Side-chain preferences of a nanobody against a DUF1868 domain-containing protein

The target, a DUF1868 domain-containing protein: MKNLTKIKFKENGEFNHFPGNTVVANLYTKQDLMEVVDIIQSRYRELPFIDKFTLTPRNSIHMTVIELLCHENRETEFWSSNLPLDTPLQEIHDYFAKQLEIFPLLDEEIHMRITEMGKQNILVEPADEASAKRLEEIRTYVSEKAGVCFPNHDRYQFHISIGYLRIPLTEEEEEEFTKVRAELTEILLEKIPTITVNRIDYTVFEDMRQFVPYHEKFK

The starting nanobody (VHH): EVQLVESGGGLVQPGGSLTLSCAASGFTDKNIMLAWYRQAPGKKRELVAGIIRSGISKYADSVKGRFTISRDNAKNSVYLQMNSLRAEDTAVYYCAAVFVDDDETPTLEYYWGQGTLVTVSS

Backbone model:
């Protein structure tokens, strides 16, 4: 299987052109979350092995609801059953916009509970049964309309990326990092135990720096 | 340990049918993809069909309409009904169990059966 991290980033940690589309909740306007993200990323900058990470830009802070297609990952198990593998990217963007045209925008709030600080992600789960059911409905609807169902569809772990690990950590680095992440988990749970999601969009991206709602990108 | 046992391969004439079966064991996670892959001589191993626990399935374009994948979640078994077989379907067919190896930075882990040969020949 292709290592997408090595395609998303240059060796020096800069962003590569890595275009695609996805359904996300953009979260960079949530001030209380962004204050905690700043704390986490500042702590990451103190790590001796920080050069093994590329930190997520502030405008890229989001939670993916369901992945769609990447230009660079044209494999049957990660593709739409409705589209040929060689479909041009703009045609894919437009096709999904049409398929999701009557997609019910999130009029009701979804509540996510923070569970822990992972290696590069704040890990979250639905905070209540109603939120879990609504996310399931959205994921099922998008999957059916787009014809996209990844192998992990039924086992998807919701998360908010604060960075990308580009170079594997050593065992010693992992032990140190585990302690740091435990401390950051305590901070997360104290400061922002839940996150309210009130907007979910079909978005397109040119790289990992920003996920732009389709209708904002292509007016 | 994950174990996958295939059966049902063999020699069949063009236009014929076969059913492949795979019993999977050693799983503790109910939400995985079970799949059939195939490899013809000199070719890359390719996905033929996959099915996740909820029953959503997908197919390679070359087999759509001719092959049907199904699973029995109680038995952790997966089946491939192959109809209207063609010479191009000749390959070793592998049952696969596909896992996410790390929920946070997912990479797919594949567990493979030993393979069962399907030969489509007159």
């Amino acid at each position: 299987m292709k290592n997408l991290t090595k395609i998303k980033f240059k060796e020096n940690g800069e962003f590569n052109h890595f275009p695609g589309n996805t359904v996300v909740a953009n979260l960079y306007t949530k001030q209380d979350l962004m204050e905690v993200v700043d704390i986490i990323q500042s702590r990451y900058r103190e790590l001796p092995f920080i050069d093994k990470f590329t930190l997520t830009p502030r405008n890229s802070i989001h939670m993916t609801v369901i992945e769609l297609l990447c230009h660079e990952n044209r494999e049957t198990e990660f593709w739409s059953s409705n589209l040929p593998l060689d479909t041009p990217l703009q045609e894919i963007h437009d096709y999904f916009a049409k398929q999701l045209e009557i997609f019910p925008l999130l009029d009701e709030e979804i509540h996510m509970r923070i569970t822990e600080m992972g290696k590069q992600n704040i890990l979250v789960e639905p905070a209540d049964e109603a939120s879990a059911k609504r996310l399931e409905e959205i994921r099922t609807y998008v999957s059916e309309k787009a014809g996209v169902c990844f192998p992990n569809h039924d086992r998807y772990q919701f998360h908010i990326s604060i960075g990308y690990l580009r170079i594997p950590l050593t065992e010693e680095e992992e032990e140190e990092f585990t302690k740091v992440r435990a401390e950051l988990t305590e901070i997360l749970l104290e400061k922002i135990p839940t996150i309210t999601v009130n907007r979910i969009d079909y978005t397109v991206f040119e790289d990992m720096r920003q996920f732009v709602p389709y209708h904002e990108k292509f007016k | 340990e994950v174990q996958l046992v295939e059966s049902g391969g063999g020699l069949v004439q063009p236009g014929g049918s076969l059913t492949l079966s795979c019993a999977a064991s050693g799983f503790t996670d109910k939400n995985i993809m079970l799949a059939w892959y195939r490899q013809a001589p000199g070719k890359k191993r390719e996905l033929v069909a996959g099915i996740i626990r909820s029953g959503i399935s997908k197919y390679a374009d070359s087999v759509k309409g001719r092959f049907t994948i199904s699973r029995d979640n109680a038995k952790n078994s997966v089946y491939l009904q192959m109809n209207s077989l063609r010479a191009e379907d000749t390959a070793v067919y592998y049952c696969a169990a596909v896992f996410v190896d790390d929920d946070e930075t997912p990479t797919l882990e594949y567990y493979w059966g030993q393979g069962t040969l399907v030969t489509v020949s007159s």

All structures and outcomes here were computed, and none was measured in an assay. Numbering is sequential along each chain rather than by an antibody scheme.

The site consisted largely of loops. Binder M33 in CDR1 and I52 and I56 in CDR2 lay against the target stretch from C149 to D154, while binder Y37 and Y110 hydrogen-bonded to target E77. CDR3 also reached the target's N-terminus and the region around its Q120.

T105N+T107I, in CDR3, left predicted binding essentially unchanged. The threonines had only grazed target Q120 and M1. Binder N105 gained a hydrogen bond to target T5, but I107 found no lasting partner and binder E104 let go of target G118 and K119. These changes may have offset each other, and the starting design was kept.

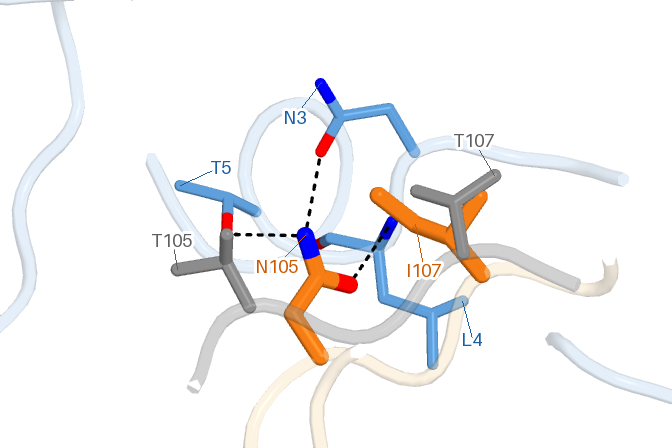
T105N+T107I near target N3, L4 and T5, with the old binder laid onto the new pose (old side chains gray, new ones orange, target residues blue). In every panel, a dashed line is a polar contact in that particular model; the discussion ignores those that don't recur across predictions.

Predicted affinity fell sharply with M33Q. The CDR1 methionine had rested on target P151, and the mutant could not be placed reliably on the target. A polar amide is probably a poor substitute for a nonpolar side chain against a proline ring.

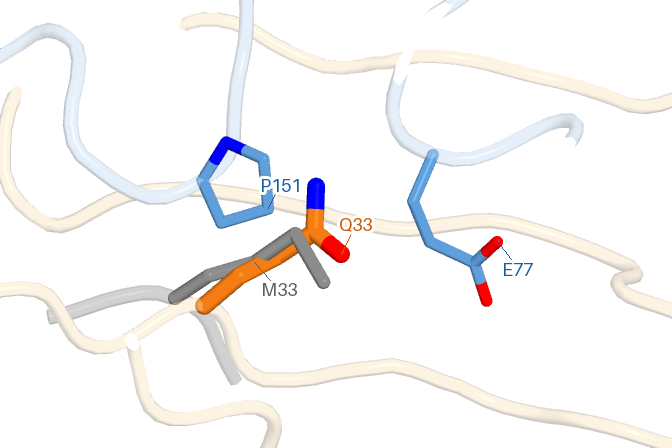
M33Q beside target E77 and P151.

I32Y+T105D+P106R improved predicted binding and became the best design so far. In CDR3, where proline had made no stable contact, R106 lay against target L4, F78 and F150, formed a salt bridge with E67 and hydrogen-bonded to the L68 backbone. Arginine plausibly suits such a spot because its long stem can cross nonpolar residues while its charged tip reaches an acid. Binder D105 gained packing and a backbone hydrogen bond with target L4, plus a salt bridge with target K8. Position 32 in CDR1 had no steady contact before or after. All three substitutions were carried forward, their individual shares unresolved.

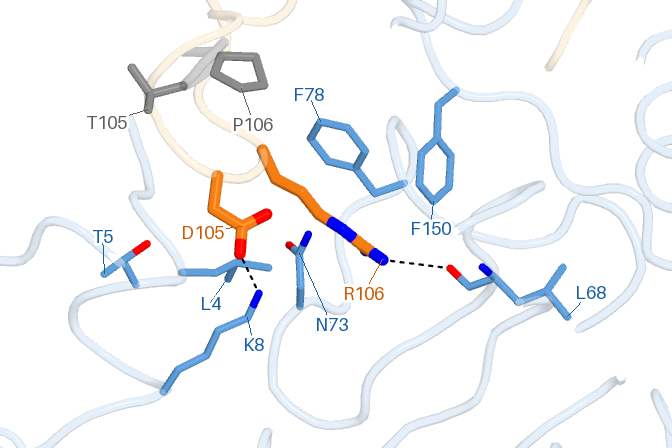
T105D+P106R among target L4, K8, L68, F78 and F150, with the old binder laid onto the new pose.

I52M+D105Y was strongly disfavored by the calculation. Binder M52 kept target C149 and P151 but lost H153 and D154. Binder Y105 merely leaned on target T5, giving up the aspartate's bonds to L4 and K8. Either substitution could have been responsible.

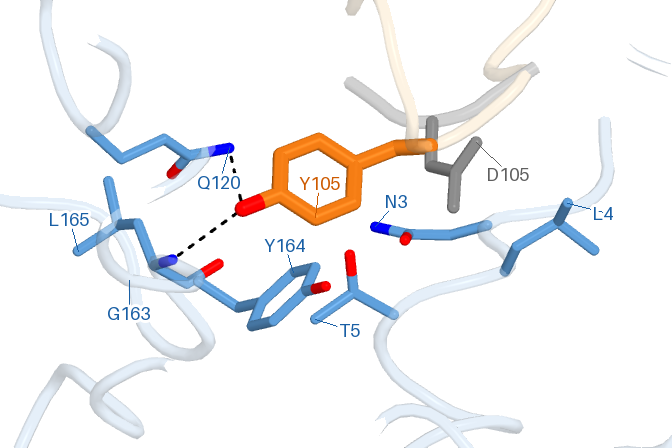
D105Y near target N3, L4, T5 and Y164.

A large predicted loss also followed I52R+E104F+D105E. No dependable pose emerged, so new contacts could not explain it. Putting a long, charged residue where binder I52 had fitted against target C149 and P151 is one possible cause, although the CDR3 substitutions may have contributed.

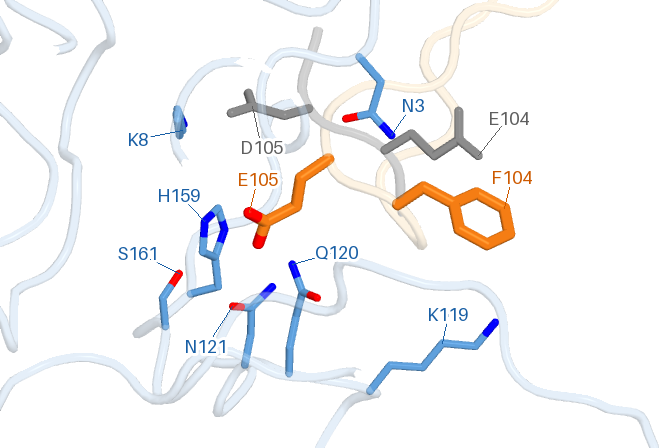
E104F+D105E near target N3, K8 and Q120, with the mutant laid onto the earlier design's pose.

E104Y+R106P+T107S underperformed the best design so far in silico. Binder E104 had only brushed target N3, whereas Y104 nestled against target K119, Q120, L165 and F177 and hydrogen-bonded to E174. However, P106 lost all the arginine's contacts, and S107 lost the threonine's hold on target M1 and K2. The new aromatic patch apparently could not compensate.

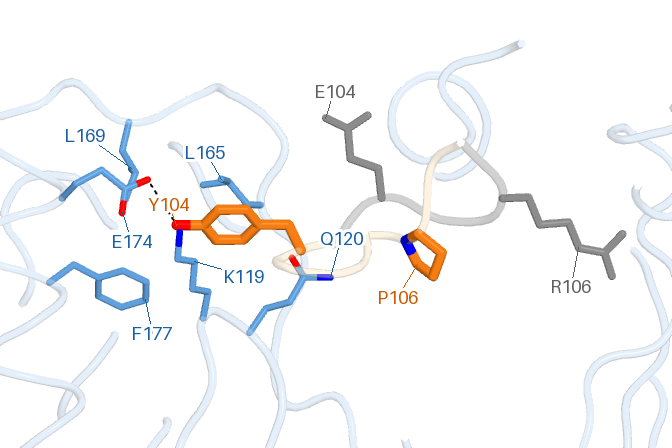
E104Y+R106P with target K119, Q120, L165, E174 and F177, the old binder laid onto the new pose.

With D105N, predicted affinity rose, making this mutant the best design so far. The aspartate's salt bridge with target K8 disappeared, but the asparagine sat against target N3 and hydrogen-bonded to T5 and to the backbone of L4 and T5. An amide can donate hydrogen bonds as well as accept them, which may suit this segment. Elsewhere, target R155 exchanged its salt bridge with binder D29 for one with D103 and gained a hydrogen bond from the binder V100 backbone, so some of the benefit may have been indirect.

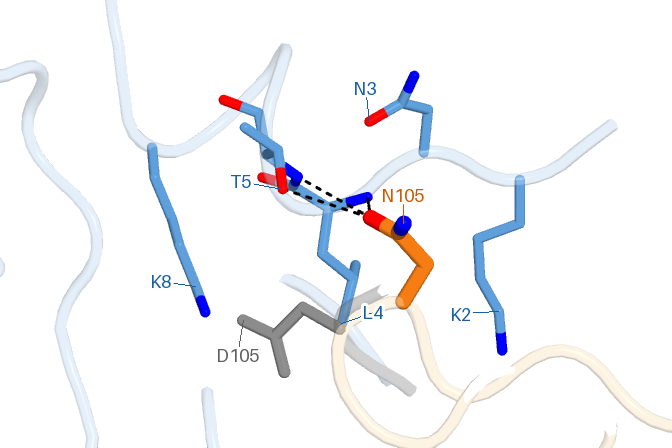
D105N alongside target K2, N3, L4, T5 and K8.

R106W greatly reduced predicted binding. Tryptophan kept target L4, F78 and F150 and spread onto L69, C70 and N73, but offered E67 only a hydrogen bond in place of a salt bridge. The pairing of binder D103 with target R155 also broke. This single substitution suggests that arginine's charge and shape mattered more than broader packing.

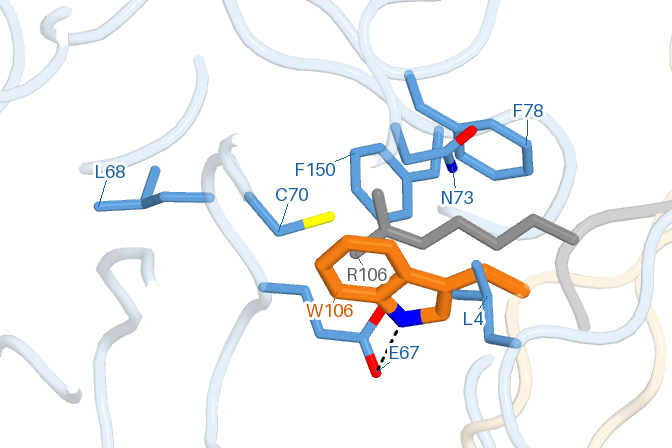
R106W among target L4, E67, C70, N73, F78 and F150.

S54Y, in CDR2, brought a steep fall in predicted affinity. Serine had hydrogen-bonded to target D154 through both backbone and side chain, whereas tyrosine simply lay against it. Tyrosine also has a hydroxyl, but the ring probably holds it too far out to do the same job.

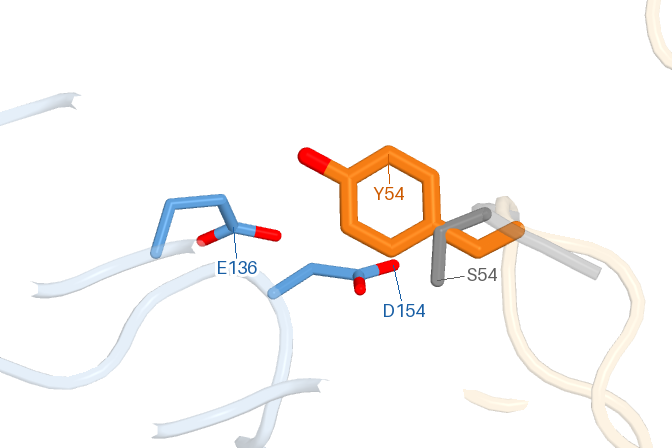
S54Y with target E136 and D154.

The calculation favored K58W+D101I, and both substitutions entered the best design so far. In CDR2, lysine had hydrogen-bonded to the backbone of target T76, E77, W79 and C149. Tryptophan retained a bond to W79 and settled against T76, S81 and C149, so a broad ring with a donor of its own appears to suit this surface. Binder position 101 in CDR3 made no lasting contact in either form, though an indirect effect could not be excluded.

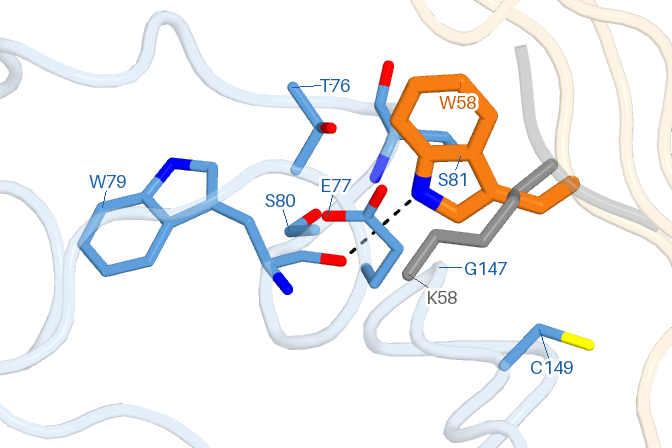
K58W among target T76, E77, W79, S81 and C149.

E104G+N105D gave a large predicted loss. Glycine removed the salt bridge that binder E104 by then made with target K8, and may have loosened CDR3. Binder D105 kept target N3 and T5 but lacked the bond to the L4 backbone, in keeping with the earlier preference for asparagine.

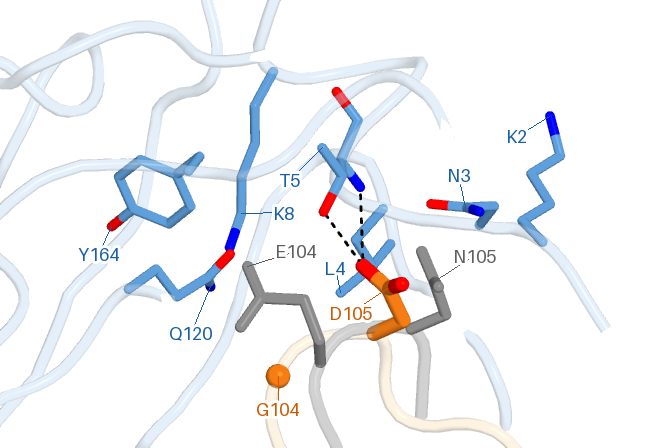
E104G+N105D near target N3, L4, T5 and K8.

Predicted binding was much reduced by I52V+R106T. The mutant had no trustworthy pose to inspect. Both side chains were shorter, so valine may have covered less of target C149, H153 and D154, while threonine had no charge to offer target E67.

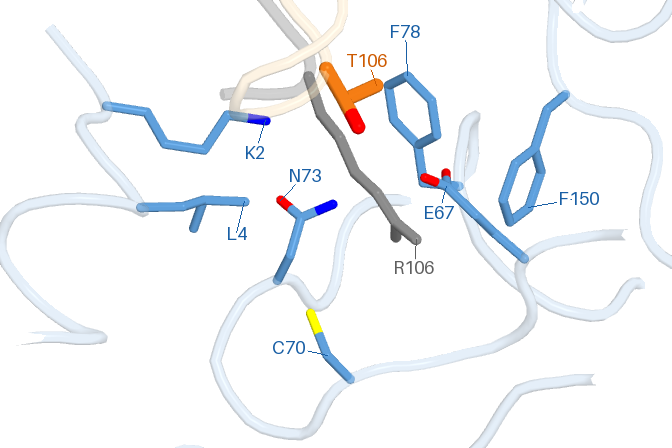
R106T near target L4, E67, F78 and F150, with the mutant laid onto the earlier design's pose.

I56T+W58Y+Y110H underperformed by a wide margin in silico. Binder T56 kept target C149 but lost H153, and Y58 retained only target S81 from the tryptophan's partners. In CDR3, H110 scarcely reached target E77, to which tyrosine had hydrogen-bonded. Each smaller residue gave something up, so none could be singled out.

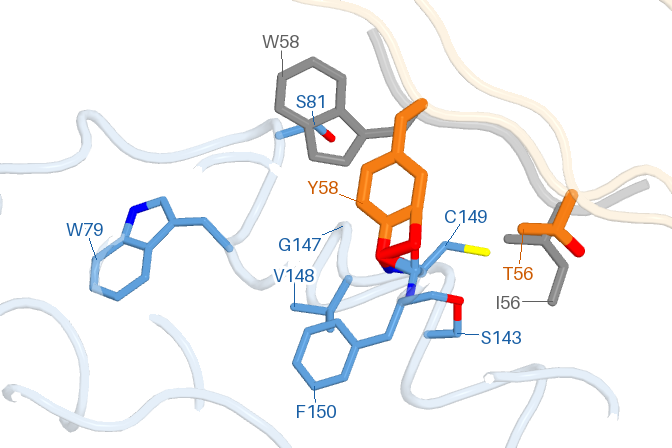
I56T+W58Y near target W79, S81 and C149.

For D103E+N105Y+R106L, predicted affinity dropped steeply. Binder E103 kept the aspartate's charge but lost its hydrogen bond to target N152 and salt bridge with R155, suggesting that length matters here. Binder Y105 touched target N3 and T5 without the former backbone bonds, and L106 kept target L4 and F78 but lost F150, E67 and the bonds to K2 and L68. The cost may have come from stripping polar interactions along CDR3.

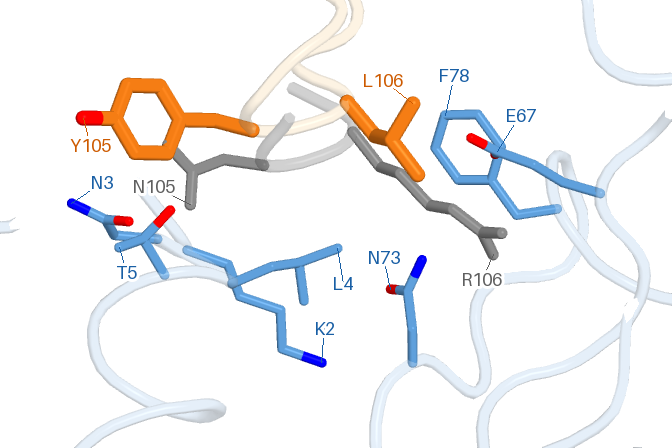
N105Y+R106L with target N3, L4, T5, E67 and F78.

M33T+R106L was heavily disfavored by the calculation. No reliable pose was available to explain why, but the mutant lacked both the methionine that had covered target P151 and the arginine that had paired with target E67.

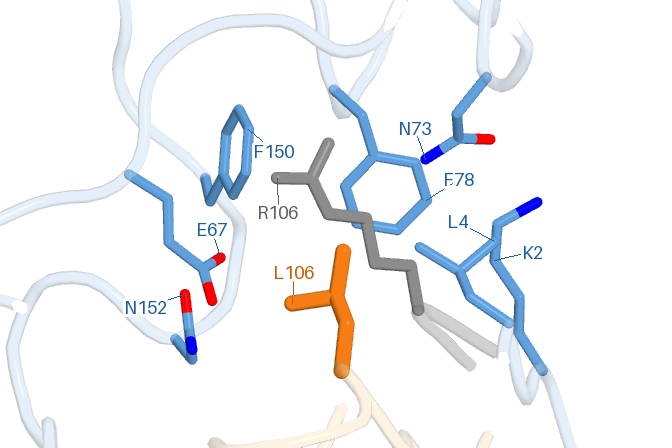
R106L near target L4, E67, F78 and F150, with the mutant laid onto the earlier design's pose.

The best design overall carried I32Y+K58W+D101I+T105N+P106R and far outperformed the start in silico. Its sequence: EVQLVESGGGLVQPGGSLTLSCAASGFTDKNYMLAWYRQAPGKKRELVAGIIRSGISWYADSVKGRFTISRDNAKNSVYLQMNSLRAEDTAVYYCAAVFVIDDENRTLEYYWGQGTLVTVSS

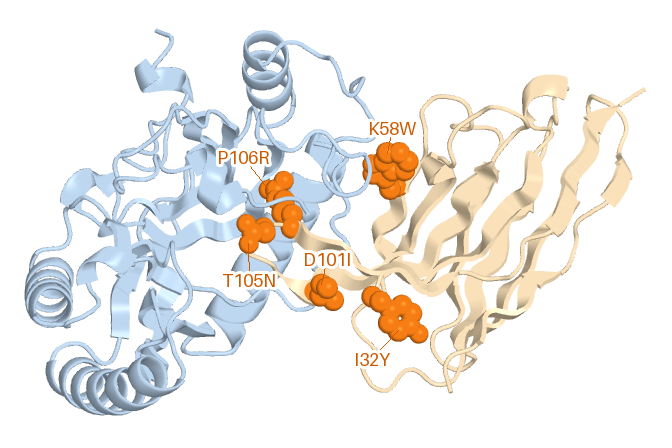
The whole final complex, with the target pale blue, the binder pale orange and the side chains that differ from the start as orange spheres.

Against this target, the predictions favored a CDR3 with arginine at 106, spanning target L4, F78 and F150 to reach E67, and asparagine at 105, bonding to the target's N-terminal backbone. They also favored methionine at binder 33 against target P151 and a small serine at binder 54 beside target D154. Each preference had support from a single substitution.

Evidence from combined substitutions, and therefore less certain, favored binder W58 against target T76, S81 and C149, and isoleucines at binder 52 and 56 against target C149 and H153. It likewise supported binder D103 and E104 facing target R155 and K8, and binder Y110 bonding to target E77. The predictions argued against a polar residue at 33, a bulky ring at 54 or 105, and an uncharged residue at 106, even one that touched more of the target.